The binder covered a surface of a PemK-like, MazF-like toxin from Chitinophagaceae, part of a type II toxin-antitoxin system. This surface comprised a short strand, its flanking loops and neighboring helices, with acidic side chains scattered around aromatic and aliphatic ones.

Target sequence: MAVNQRDVYLLPHPYGNNHGEPHPHIVLSVLEANQYENTFIAVMITSSSVTRDDFSFALYDQMFEKPLAKKNCHARMHLMTLSFGEDIDRPKINTMKIAPFKELMRSIGDLIFDYDFLPK

The starting design was a 66-residue minibinder that met the target mainly through its second helix.

Starting sequence: NTPFDIPLPDDATVEEITAALEELEAIHEAVEEAGLPELSEEVAIAYNAGRRRLTKLKFAIRRAQQ

Folding the sequences together gives this model.
Amino acid sequence: MAVNQRDVYLLPHPYGNNHGEPHPHIVLSVLEANQYENTFIAVMITSSSVTRDDFSFALYDQMFEKPLAKKNCHARMHLMTLSFGEDIDRPKINTMKIAPFKELMRSIGDLIFDYDFLPK
Amino acid sequence: NTPFDIPLPDDATVEEITAALEELEAIHEAVEEAGLPELSEEVAIAYNAGRRRLTKLKFAIRRAQQ
Repeated sequence: MAVNQRDVYLLPHPYGNNHGEPHPHIVLSVLEANQYENTFIAVMITSSSVTRDDFSFALYDQMFEKPLAKKNCHARMHLMTLSFGEDIDRPKINTMKIAPFKELMRSIGDLIFDYDFLPK
Repeated sequence: NTPFDIPLPDDATVEEITAALEELEAIHEAVEEAGLPELSEEVAIAYNAGRRRLTKLKFAIRRAQQ
């Protein structure tokens, strides 16, 4: 089953020491894209203060249908993953509301996929 | 785009934007303590917009120094 945009799933951490520790991920890609190969593009949520940097998007309980499990959460916008629906082993845990999701996507576009600085 | 957008001029410095963001963090904490979720959402939108502005400015400065 293809995943829906804005849904939150627990997925293994994509890098580092390969602990595979579950972290929440917000699905960014549209359902239409996700249906082709049962894949999706997502960003990781963390509450670690040492990972706050220029690419952090602050997350608050009111941005989601359910409160977040931890305080001081942020999305790591530059750590996008290609993820596979077959690797989902737990139900979705949350959904990000539309207005804050649009703000997240604006920040990703402006910061990660910025191209205005390139020569013409 | 919210009533909490800080009206800083286009030439605001990294320090000025950082100070404005610290003020928004304090406002968000107070709004959360008061249990005002719609206001909390408005402040959070302004905060992330300000962070976006700050990060873009930092990158512009770095690119100009190359």

Every verdict on binding here came from scoring the interface of a predicted structure, so neither structures nor outcomes were measured. Each step mutated the working design, meaning the best so far, and was compared with it.

## Step 1: A44F

A44F, in helix 2, ranked lower than the starting design. Alanine had rested against target Y60, and phenylalanine also reached target M63 and P100. However, binder N48 lost its packing against target A58, suggesting that the bulky ring disturbed the fit along the strand.

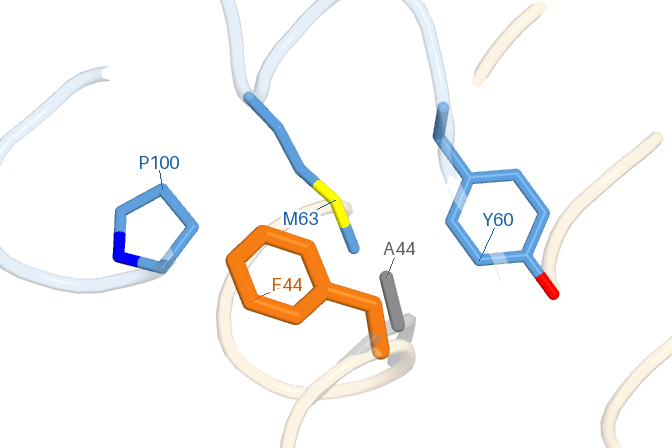
A44F beside target Y60, M63 and P100, with the old side chain gray, the new one orange and target residues blue. Here and below, any dashes link polar atoms that lie close in one sampled model; the text counts only contacts that most of the models share.

## Step 2: S40A+F59L

S40A+F59L was computed to be favorable and became the working design. Early in helix 2, alanine settled against target Q62, which serine had only grazed. Farther along, leucine took over the phenylalanine's contact with target F55, while binder K56 lost its salt bridge to target D114. Alanine's preference for helices may have helped, but neither mutation was tested alone.

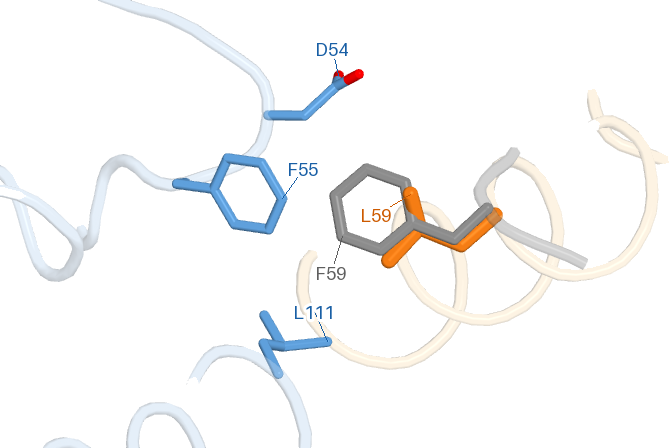
F59L with target D54, F55 and L111.

## Step 3: R52I

With R52I, in the middle of helix 2, the design ranked lower. Arginine had formed salt bridges with target E103 and D110 and a hydrogen bond with target S107. Isoleucine kept only nonpolar contact with target S107 and L111, so the loss of those polar interactions probably explained the drop.

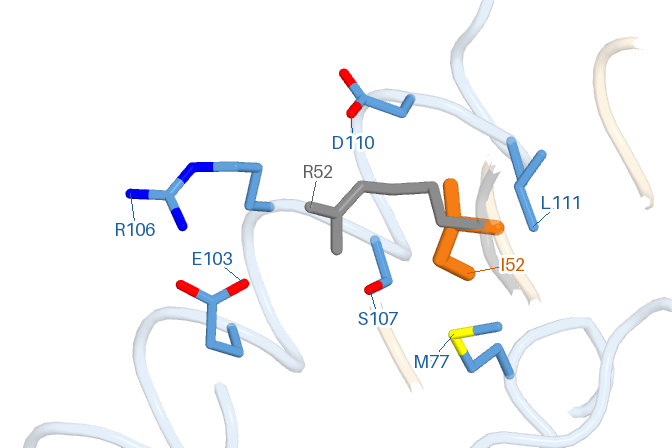
R52I among target E103, R106, S107, D110 and L111.

## Step 4: A49R

A49R ranked higher and was carried forward. Alanine at this helix 2 position had scarcely reached target E103, whereas arginine lay against it and formed a salt bridge. A long, positive side chain seemed to suit this acidic spot. Binder Y47 also gained contact with target Y60.

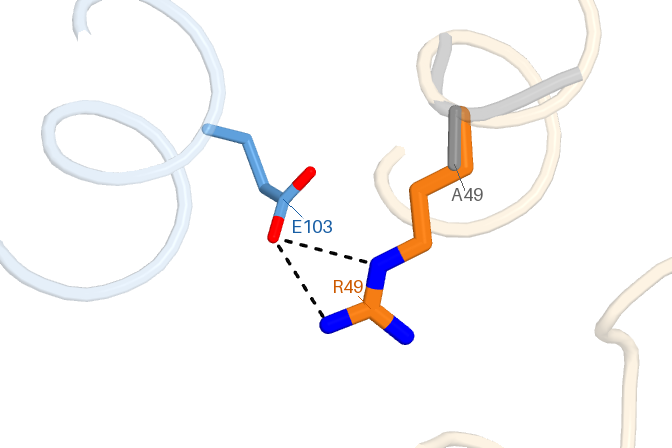
A49R opposite target E103.

## Step 5: L39R+R49A

The helix 2 pair L39R+R49A was computed to be unfavorable. Binder position 39 had no consistent target contact as either leucine or arginine. Restoring alanine at 49 traded the salt bridge to target E103 for a backbone hydrogen bond. That reversed the previous gain and was the likely cause, although L39R's own effect remained unknown.

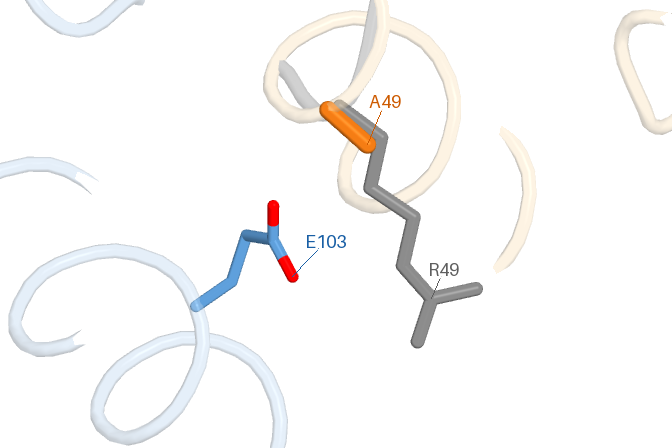
R49A beside target E103.

## Step 6: R52Y

R52Y ranked far lower than the working design. Tyrosine leaned on target R106, D110 and L111 and hydrogen-bonded to D110, but gave up the salt bridges and the bond to target S107. As with isoleucine, a neutral side chain apparently could not replace a positive charge spanning target E103 and D110.

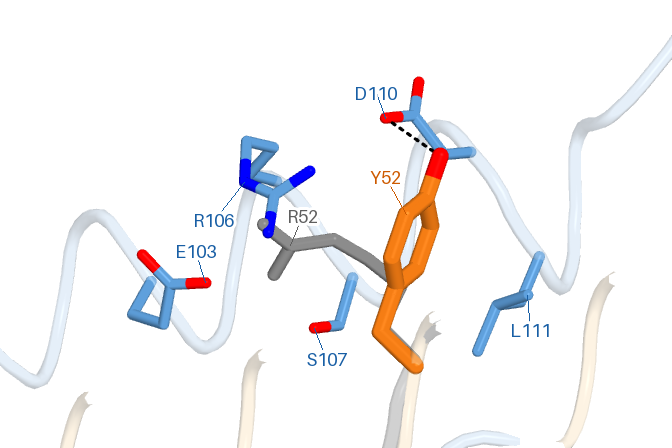
R52Y among target E103, R106, S107, D110 and L111.

## Step 7: A40S+A44P

Combining the mutations A40S+A44P lowered the ranking. Serine largely withdrew from target Q62, and binder H28 and E32 also lost interactions with that residue. Proline still met target Y60, but it lacks the backbone hydrogen that helical bonding uses and may have distorted helix 2. The effects could not be separated.

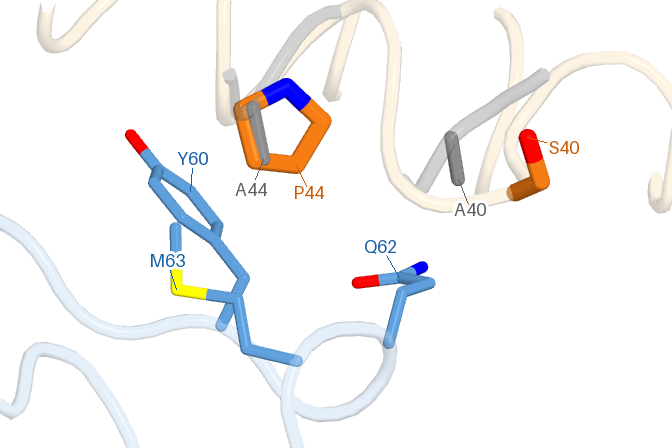
A40S+A44P near target Y60, Q62 and M63.

## Step 8: K56R+R63E

K56R+R63E, toward the end of helix 2, was computed to be unfavorable. Binder R56 gained a salt bridge to target D114 and a hydrogen bond to the backbone of target D110. Glutamate at 63, however, lost arginine's hold on target D114 and F117. An acid would be a poor partner for D114, and that loss plausibly outweighed the gains.

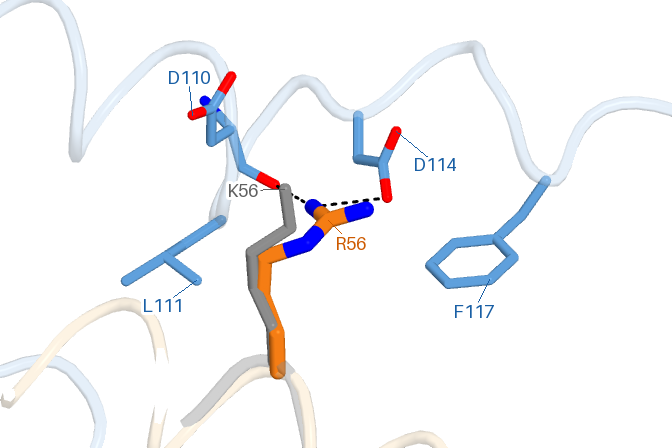
K56R with target D110, L111, D114 and F117.

## Step 9: I45L

I45L left the ranking about the same and was not kept. Leucine preserved this helix 2 position's contacts with target A99 and E103 and added target P100, while binder Y47 lost touch with target Y60. The site appeared to accept either of these equally sized hydrophobic side chains.

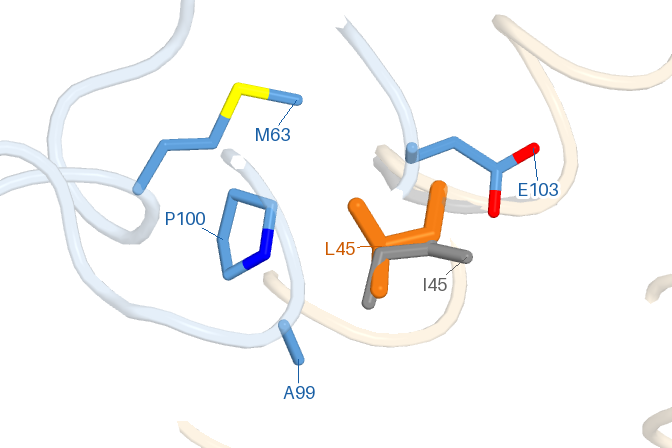
I45L near target M63, A99, P100 and E103.

## Step 10: I45V

The I45V variant ranked lower. Valine, a carbon shorter than isoleucine, still touched target E103 but no longer reached target A99. Binder E32 also lost its interactions with target Q62. Taken with the leucine result, this suggested that reach mattered more than branching at position 45.

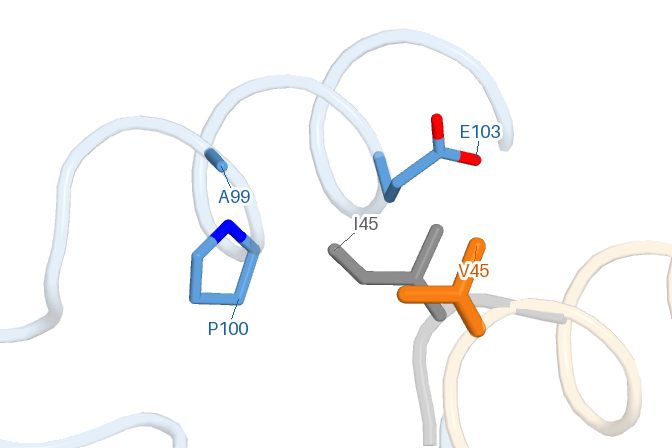
I45V with target A99, P100 and E103.

## Step 11: N48Q

N48Q, where helix 2 faced the target strand, was computed to be unfavorable. Like asparagine, glutamine lay against target F57 and A58 and hydrogen-bonded to the A58 backbone. The contacts did not explain the result, though a longer, more flexible side chain may cost more to hold in place.

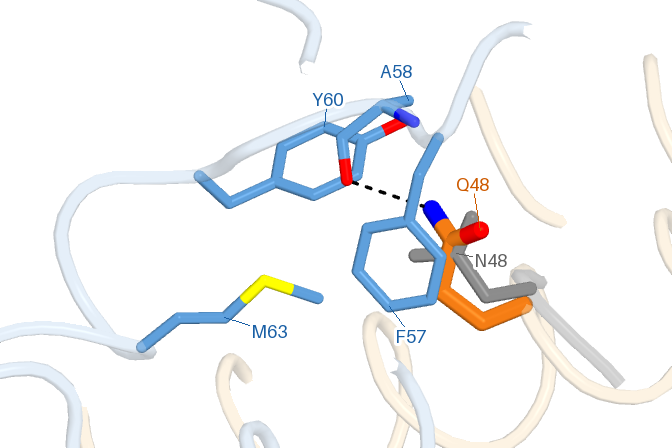
N48Q beside target F57, A58, Y60 and M63.

## Step 12: R63V

R63V ranked below the working design. Valine made no lasting target contact, whereas arginine had paired with target D114 and rested on target F117. Binder K56 picked up a salt bridge to D114, but binder R62 lost its own to target D54. As in step 8, reaching D114 from position 56 did not appear to compensate.

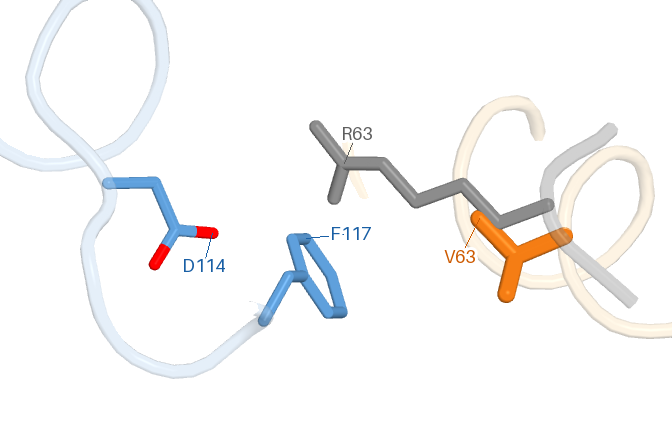
R63V opposite target D114 and F117.

## Step 13: A40N+R49A

A40N+R49A was computed to be strongly unfavorable. Asparagine stayed against target Q62 and added a hydrogen bond through its backbone, but binder E32 lost its grip on Q62. Alanine at 49 again gave up the salt bridge to target E103. The drop exceeded that of step 5, hinting that asparagine added a cost, although it was not tested alone.

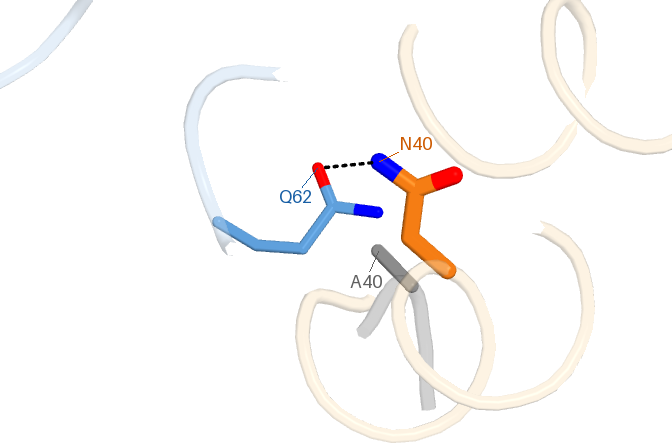
A40N beside target Q62.

## Step 14: K56R

On its own, K56R ranked roughly level with the working design, which kept lysine. Either side chain lay against target L111, presumably through its long aliphatic stem. This pointed to R63E as the likelier source of the decline in step 8.

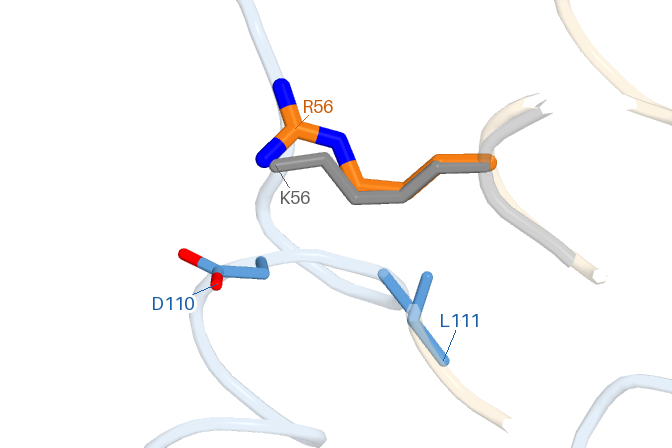
K56R near target D110 and L111.

## Step 15: E32K

The charge reversal E32K, in helix 1, ranked lower. Glutamate had sat near the like-charged target D61, yet it also touched and hydrogen-bonded to target Q62. Lysine removed that repulsion but hardly met Q62, and binder E41 lost its salt bridge to target K97. Those interactions seemed to be worth more than relieving the charge conflict.

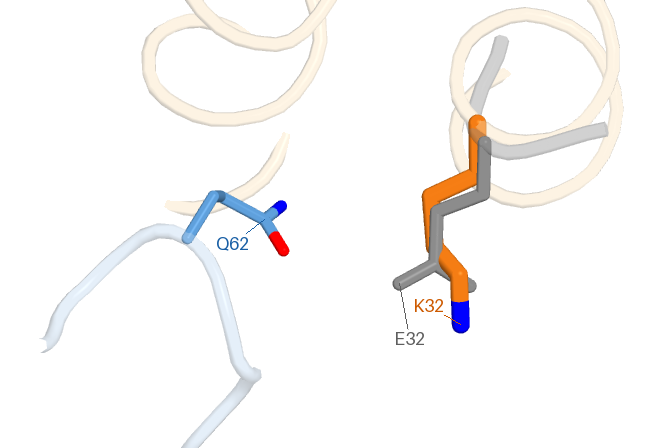
E32K with target Q62.

## Step 16: H28Y+K58V

H28Y+K58V was computed to be unfavorable. In helix 1, tyrosine kept histidine's contact with target Y60 but shifted the hydrogen bond with target Q62 to that residue's backbone. In helix 2, valine forfeited lysine's salt bridge to target D54. Either change could have been responsible, and a new bridge from binder K56 to target D110 did not rescue the pair.

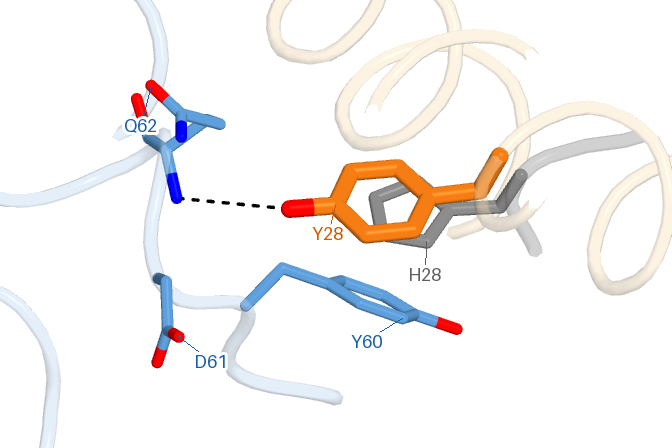
H28Y near target Y60, D61 and Q62.

## The resulting design and the target's preferences

The best design was the one from step 4, carrying S40A+A49R+F59L. It ranked far higher than the start, and its interface was predicted with confidence.

Final sequence: NTPFDIPLPDDATVEEITAALEELEAIHEAVEEAGLPELAEEVAIAYNRGRRRLTKLKLAIRRAQQ

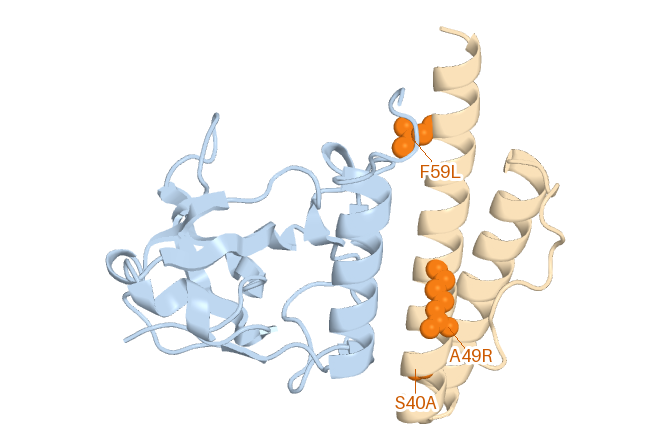
The final complex, with the target pale blue, the binder pale orange and side chains that differed from the start as orange spheres.

The predictions favored a helix presenting long, positive side chains to the target's acids. The best support was for binder R52 between target E103 and D110, binder R49 at target E103, and binder R63 at target D114 and F117. Binder K58 and R62 paired with target D54, while binder R51 and T55 hydrogen-bonded to the nearby target backbone, but none of these was mutated alone.

Elsewhere, the models favored closely matched sizes: alanine at binder 44 against target Y60, isoleucine or leucine at binder 45 reaching target A99, and asparagine at binder 48 along the strand. Binder 56 accepted lysine or arginine against target L111. Binder H28, E32 and A40 surrounded target Q62, and binder L59 met target F55, although the evidence for H28, A40 and L59 came only from paired mutations.

The predictions argued against removing the arginines at binder 49, 52 or 63, putting phenylalanine or possibly proline at 44, shortening 45, lengthening 48, or reversing the charge at 32. Added contacts were a poor guide by themselves, since several lower-ranked designs gained new ones while losing established ones.